Scientist: The target is a death domain-containing protein from Paenibacillus, possibly just one domain of it.

Target sequence: MTNQVKLSQYSAILLEHARRYGVTEEEILAALRTGDLTAFTKAEREHYSYETFLSYAKEHGEELERAIQDGYRITFNTNNGLKNWIAITFNLTPGKDFNAAEGLVDRLVLSEEQAEKLREALASNWHVAEESDTADGYIELTLRLQGMS

Starting minibinder: NEEEEEELKELEIRLERLLEEIKELIEEGYSIKEILELFYSGMRELIKEGFPKEELKFMVYDFFSDKEGEKVKEAIEALLDAFEEILEEIEEEQ

Modelled complex:
Amino acid sequence: MTNQVKLSQYSAILLEHARRYGVTEEEILAALRTGDLTAFTKAEREHYSYETFLSYAKEHGEELERAIQDGYRITFNTNNGLKNWIAITFNLTPGKDFNAAEGLVDRLVLSEEQAEKLREALASNWHVAEESDTADGYIELTLRLQGMS
Amino acid sequence: NEEEEEELKELEIRLERLLEEIKELIEEGYSIKEILELFYSGMRELIKEGFPKEELKFMVYDFFSDKEGEKVKEAIEALLDAFEEILEEIEEEQ
Repeated sequence: MTNQVKLSQYSAILLEHARRYGVTEEEILAALRTGDLTAFTKAEREHYSYETFLSYAKEHGEELERAIQDGYRITFNTNNGLKNWIAITFNLTPGKDFNAAEGLVDRLVLSEEQAEKLREALASNWHVAEESDTADGYIELTLRLQGMS
Repeated sequence: NEEEEEELKELEIRLERLLEEIKELIEEGYSIKEILELFYSGMRELIKEGFPKEELKFMVYDFFSDKEGEKVKEAIEALLDAFEEILEEIEEEQ
């Protein structure tokens, strides 16, 4: 709770994208120690570039090692940033696996472990407005932007 | 660095509002010239006010990466080409 690690949505999305495309925790931690981003090459695709991943974090005071080891909260989510973070982190397709619109994410079905990661990471400009258990042990969530309910 | 977090938050809000407006104009059938004029001025303002260029590039591409519709896709190609030109112009002014 206190002393929680924070990441910008930019850094959080890049981190989860690297994880999804096979950059291991060990490889990420090694890059933090050495400054060598060679392991991230397998995750460089389309508009996902890691050239400035480490320098951006340093310039903005982001503690990537602690974020990886202890978890993180995103400082602020735009509508698109939250949609993308959810899609990448949980390997879901917007419009098919969940709905994302201005100020709203709903029909989002996650495992208990995934829901816990979401609750920890979700930026304070959003909140979990509803959640319910599904018949097969998953959790269905509705997220809303604060102040737009 | 709470002050920097607040400044970036404000810039990200402005970026997303601009991109949503651009998307709406595309869907309403505005000319590509009108859309590019709004896009050009908005991008230059964000960069001049301190939006990190690599983050801005990522956010613009990401916003449009999953948009559907033939009108939207054609306009997006023109927008992304113009965006690369904007980035080059700003580098040359420095």

Nothing here is measured; all structures and effects on binding are computed.

The first mutant combines E4Q and F63T. The binder's E4 has no steady contact, while F63 rests against target N80. Is the pair predicted to hurt binding?

Colleague: Yes, predicted binding suffers badly. Q4 stays out of contact, T63 only grazes N80, and binder E12, M59 and D62 lose contacts too. Threonine may be too small to support this patch, though the mutations aren't separated.

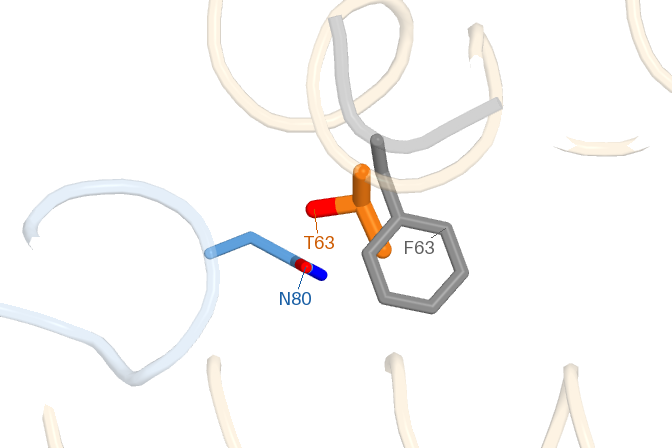
Binder F63T beside target N80, with the old side chain gray, the new one orange and target residues blue. Here and below, any dashes link polar atoms that lie close in one sampled model; the discussion ignores those that don't recur across predictions.

Scientist: Next come F58W and D62E. F58 nestles among target Y10, I13, H47 and Y48, and D62 hydrogen-bonds to target H47, Y48, N80 and N84. Keep, cut, or indifferent?

Colleague: Cut; modelled binding is far worse. W58 loses H47, E62 loses the bond to N80, and binder E16 lets go of target N79. Both replacements are larger, which probably disturbs a close fit.

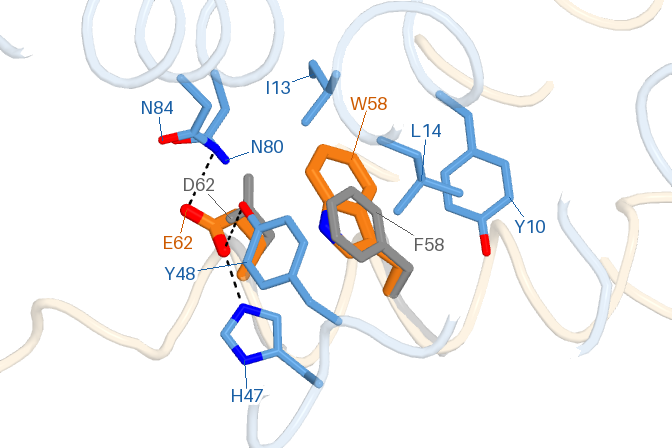
F58W and D62E among target Y10, I13, H47, Y48, N80 and N84.

Scientist: Binder E5 brushes target K6 and T75, and F63 sits on N80. Could E5N with F63Y give a tighter predicted hold?

Colleague: No, a much looser one is predicted. Y63 still sits on N80, but N5 has no steady contact, and binder M59 leaves target Q9 and Y10. Losing a negative charge near K6 might matter, but the contacts don't settle it.

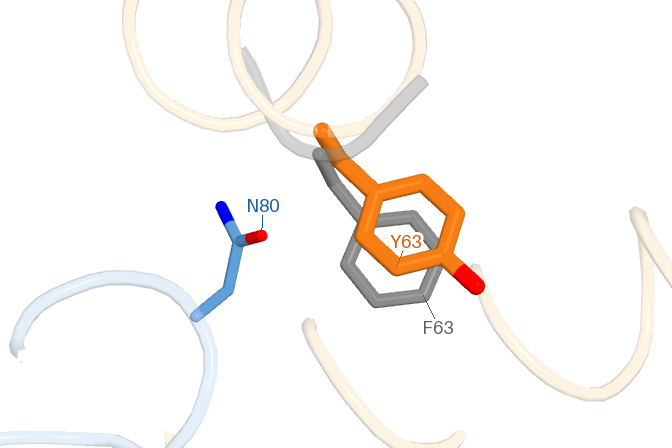
F63Y beside target N80.

Scientist: Do K9M and P52G sacrifice predicted strength? Binder K9 lies against target F76, and the loop residue P52 against target Y56.

Colleague: No, computed strength is preserved. M9 keeps F76 while G52 loses Y56, and binder E5 gains a salt bridge to target K6. The proline's contact seems dispensable, unless the gain masks its loss.

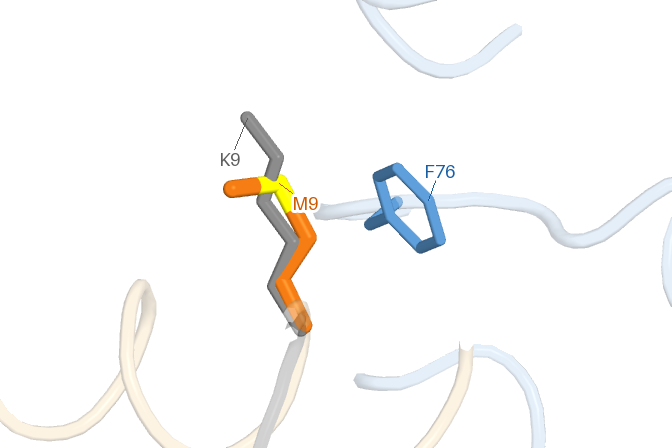
K9M beside target F76.

Scientist: Binder I13 also meets target F76, and D66 forms a salt bridge with target K83. I'm curious whether I13L with D66G leaves the target bound more firmly in the prediction.

Colleague: No, it's predicted to be about as firm. Leucine offers F76 a similar hydrophobic surface. G66 gives up the salt bridge, which suggests that this loop pairing isn't essential.

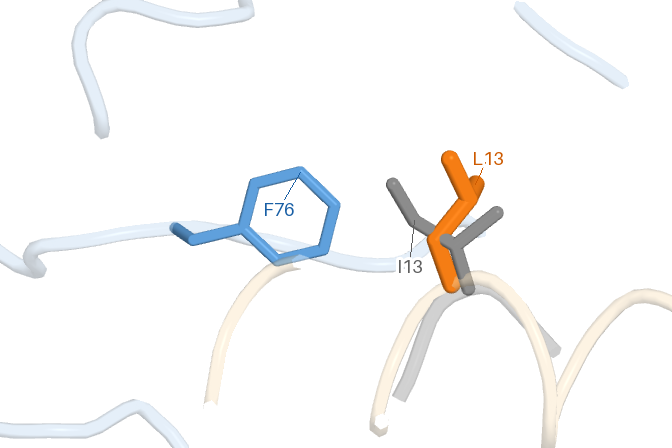
I13L beside target F76.

Scientist: Does the mutant with E4Y and E54R lose predicted affinity? E4 has no steady partner, and E54, on the binder's third helix, touches target T52.

Colleague: Yes, predicted affinity falls. Y4 gains a hydrogen bond to target H60, and R54 a salt bridge to target E51, but binder M59 slips off Y10 and D62 packs less against N84. Perhaps the new outer contacts come at the expense of the central fit.

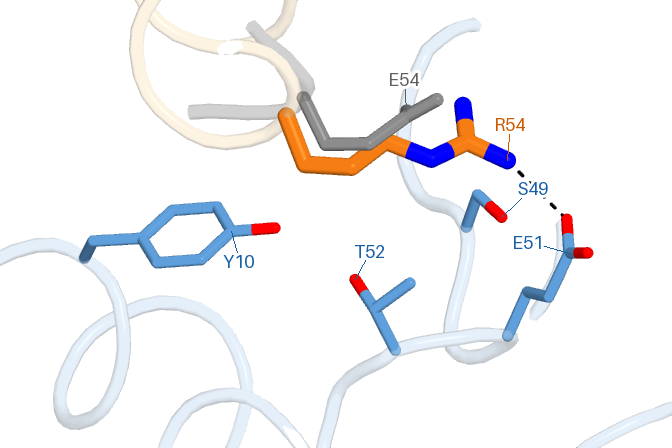
E54R near target Y10, S49, E51 and T52.

Scientist: Are E54I and F58M expected to hurt binding? They replace the residue against target T52 and the ring among target Y10, I13, H47 and Y48.

Colleague: Yes, predicted binding is far worse. The binder can't be placed with confidence, so there are no new contacts to trust. Flexible methionine may be a poor substitute for the flat ring, but E54I could contribute too.

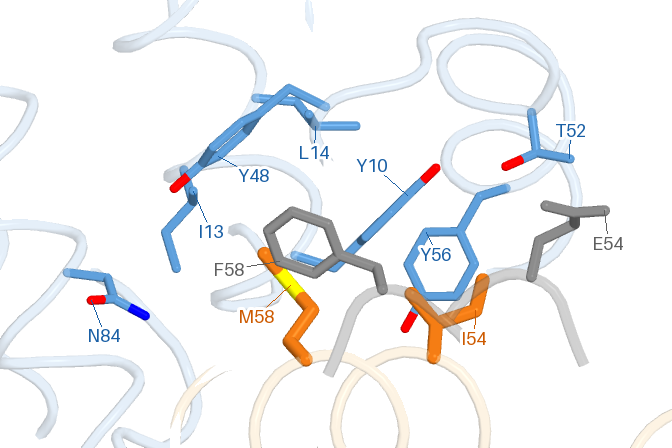
F58M and E54I, with target Y10, I13, L14, Y48, T52, Y56 and N84.

Scientist: Give me a call on M59T with S65N. Binder M59 lies across target Q9 and Y10, and S65 just skims target H47.

Colleague: Indifferent; modelled binding is flat. T59 has no steady contact, while N65 now leans on H47. Either methionine contributes little or the new contact compensates.

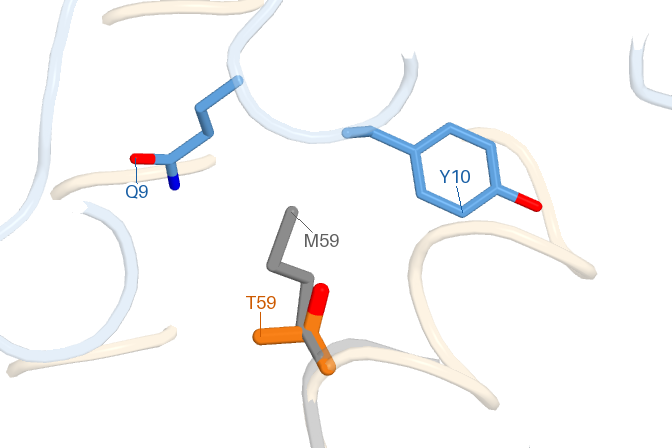
M59T near target Q9 and Y10.

Scientist: Binder E16 hydrogen-bonds to target T78 and N79, and to the backbone of N79 and N80. D66 pairs with K83. Could E16A with D66E tighten the modelled hold?

Colleague: No, the predicted hold is far looser, and no reliable binding arrangement emerges. Since position 66 tolerates even glycine, E16A is the likelier cause: alanine can't make the carboxylate's hydrogen bonds.

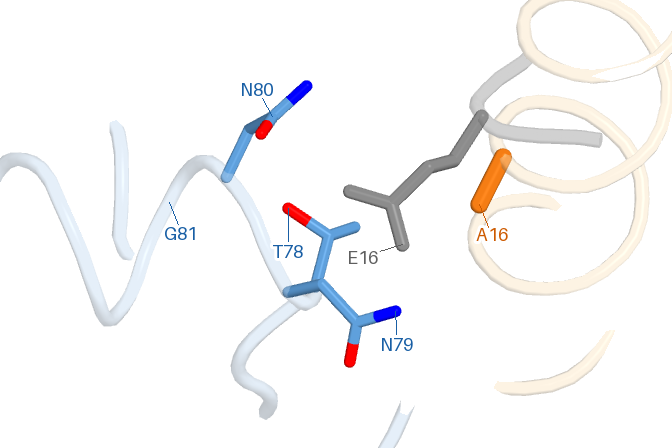
E16A near target T78, N79, N80 and G81.

Scientist: Binder Y61 rests on target H47, and F63 on N80. Do Y61F and F63Y cost any predicted strength?

Colleague: No, computed strength holds steady. Both rings keep their partners, so the hydroxyls appear unimportant. That also shifts suspicion toward E5N in the earlier mutant containing F63Y.

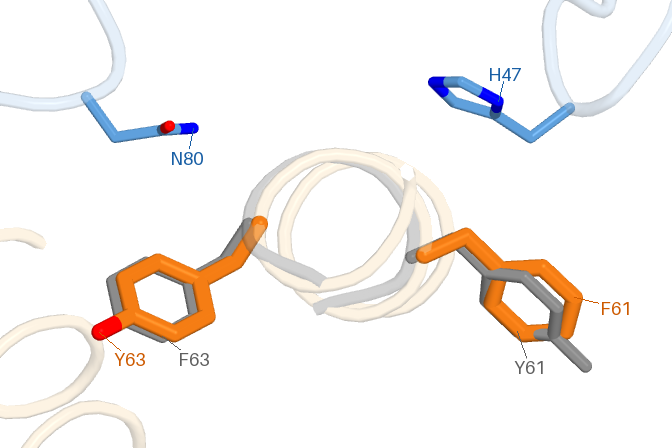
Y61F and F63Y with target H47 and N80.

Scientist: On the binder's first helix, L8 grazes target Y56 and K9 meets F76. I'd like to know whether L8K with K9Q binds more firmly in the prediction.

Colleague: Yes, it's predicted to bind more firmly, and becomes the best design so far, with both mutations carried forward. K8 hydrogen-bonds to Y56, which leucine's side chain can't do, and Q9 keeps F76. Binder E12 loses its bond to target Q9. The new bond plausibly helps, though neither mutation appears alone.

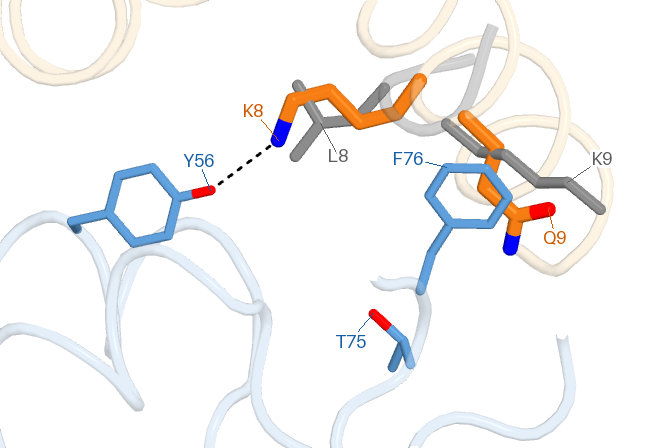
L8K and K9Q near target Y56, T75 and F76.

Scientist: On that design, do E12P and F58N lose predicted affinity? Binder E12 now lies against target F76, and F58 still sits among target Y10, I13, H47 and Y48.

Colleague: Yes, a great deal of predicted affinity is lost. N58 retains only Y10, P12 just brushes target T78, and binder K8 and E16 lose their bonds to Y56 and N79. Proline probably distorts the helix, while small, polar asparagine leaves the ring's space unfilled.

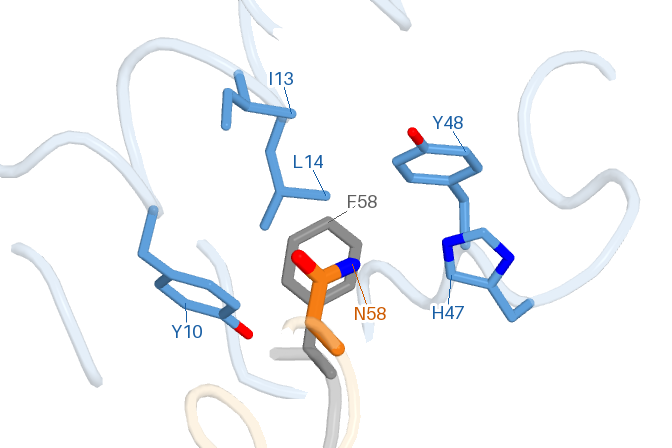
F58N among target Y10, I13, L14, H47 and Y48.

Scientist: The binder's Q9 touches target F76, and its Y61 touches H47. Do Q9S and Y61Q hurt predicted binding?

Colleague: No, they're predicted to help, and this is now the best design so far, keeping K8 and adding S9 and Q61. Both new residues retain their partners, and binder E5 gains a salt bridge to target K6. That bridge may contribute, but it also appears in mutants with flat outcomes, so the explanation is incomplete.

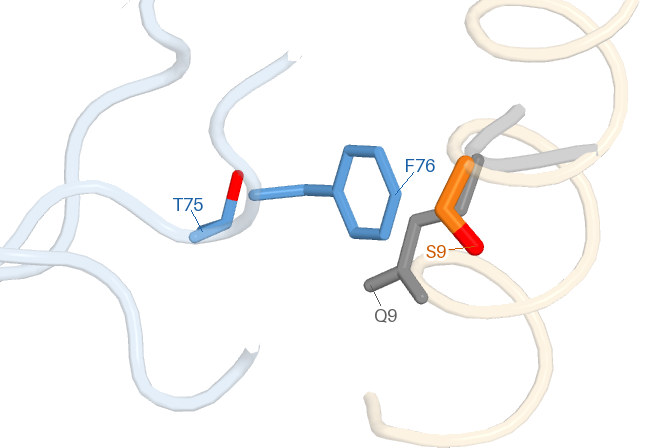
Q9S near target T75 and F76.

Scientist: Keep, cut, or indifferent on E27K with E54P? Binder E27 has no steady contact, and E54 now only skims target Y10 and T52.

Colleague: Cut; modelled binding worsens. K27 makes no lasting contact, and P54 presses on T52. Proline might strain the start of the third helix, but every mutant replacing E54 fares worse, so losing glutamate itself could matter. Each includes another mutation, leaving this uncertain.

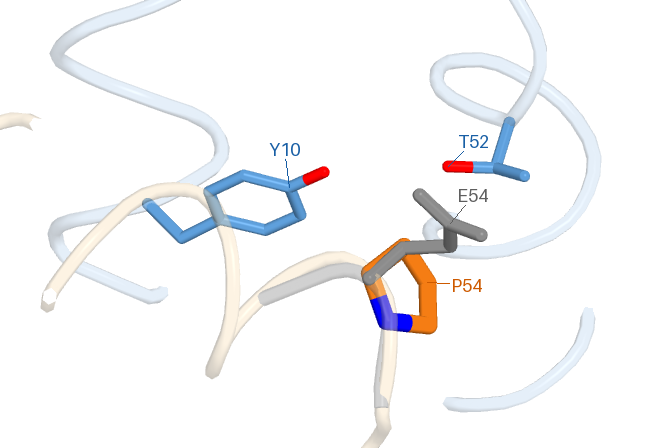
E54P near target Y10 and T52.

Scientist: Could K53I with S65A give a tighter predicted hold? Binder K53 doesn't engage the target, and S65 grazes H47.

Colleague: No, the computed hold stays similar. I53 doesn't engage either, and A65 grazes H47 as serine does. The interface probably changes too little to matter.

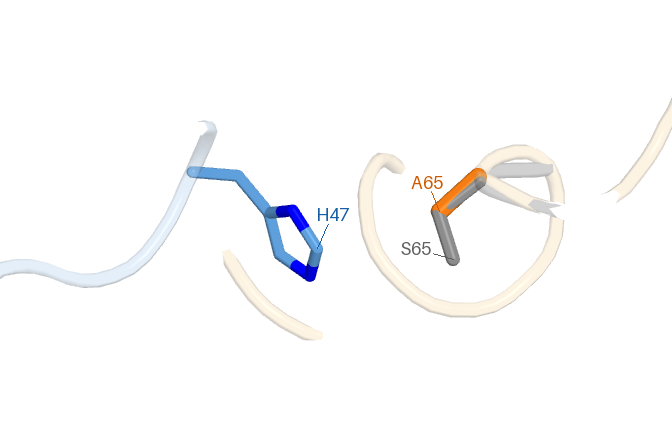
S65A beside target H47.

Scientist: Binder E55 lies against target Y10 and Y56 and hydrogen-bonds to Y56, while K67 sits near the like-charged target K83. Do E55M and K67D sacrifice predicted strength?

Colleague: Yes, predicted strength drops sharply. D67 removes the like-charge pairing but finds no partner. M55 touches both tyrosines without the hydrogen bond, and binder K8 loses its bond to Y56 too. I infer that Y56 favors polar partners, though K67D may share the blame.

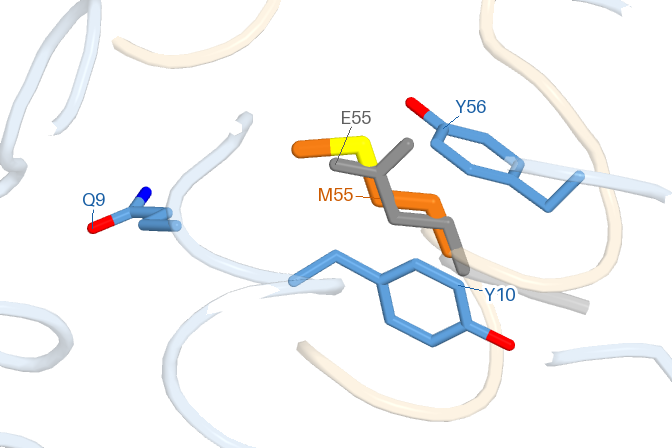
E55M near target Q9, Y10 and Y56.

Scientist: With binder F63 on target N80 and S65 at the edge of H47, I wonder whether F63Y plus S65A is expected to bind more firmly than the best design so far.

Colleague: No, about as firmly in the prediction. Y63 keeps N80 and A65 still skims H47. Again, position 63 seems content with either ring.

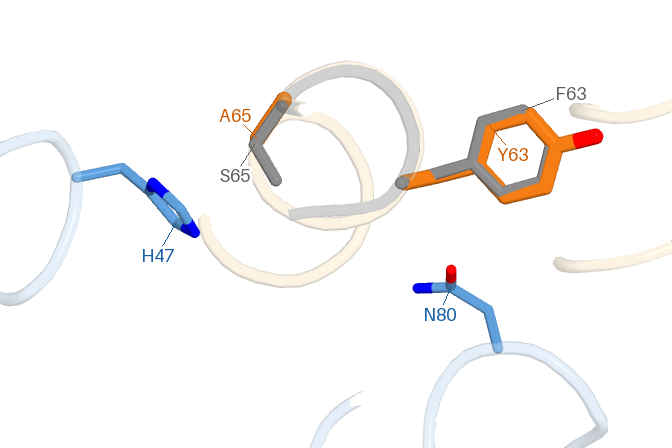
F63Y and S65A with target H47 and N80.

Scientist: Binder Q61 rests on target H47, which S65 only brushes. Does the mutant with Q61T and S65L lose predicted affinity?

Colleague: Yes, predicted affinity falls steeply. Both T61 and L65 contact H47, so the contacts don't explain it. Threonine suits helices less well than glutamine, and leucine may crowd the histidine, but those are guesses.

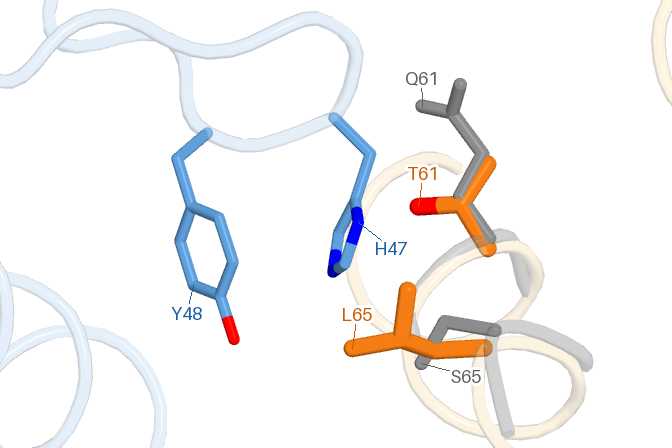
Q61T and S65L near target H47 and Y48.

Scientist: Which design comes out best overall?

Colleague: The one with L8K, K9S and Y61Q relative to the start. It's predicted to bind better than the starting design, with a confidently modelled interface.

Final sequence: NEEEEEEKSELEIRLERLLEEIKELIEEGYSIKEILELFYSGMRELIKEGFPKEELKFMVQDFFSDKEGEKVKEAIEALLDAFEEILEEIEEEQ

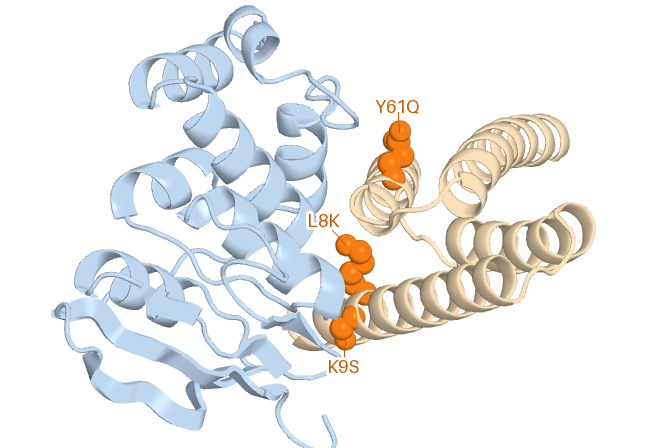
The final complex, with the target pale blue, the binder pale orange and the side chains that differ from the start as orange spheres.

Scientist: So what does this target want from a binder?

Colleague: With the caution that mutations come in pairs, the predictions favor phenylalanine at binder position 58, among target Y10, I13, H47 and Y48. Around it they favor hydrogen-bonding side chains: E16 for the target's T78 to N80 stretch, D62 for H47 and N84, and K8 and E55 for Y56. Position 63 suits phenylalanine or tyrosine against N80, and E5 near target K6 seems worth retaining, as does E54.

Binder positions 9, 13, 52, 59 and 66 look more forgiving, and the best design has serine at 9 and glutamine at 61. The predictions argue against replacing F58, removing the carboxylates at 16 or 55, putting proline in the contacting helices, and combining threonine at 61 with leucine at 65. Extra contacts at the edge are no guarantee of better predicted binding.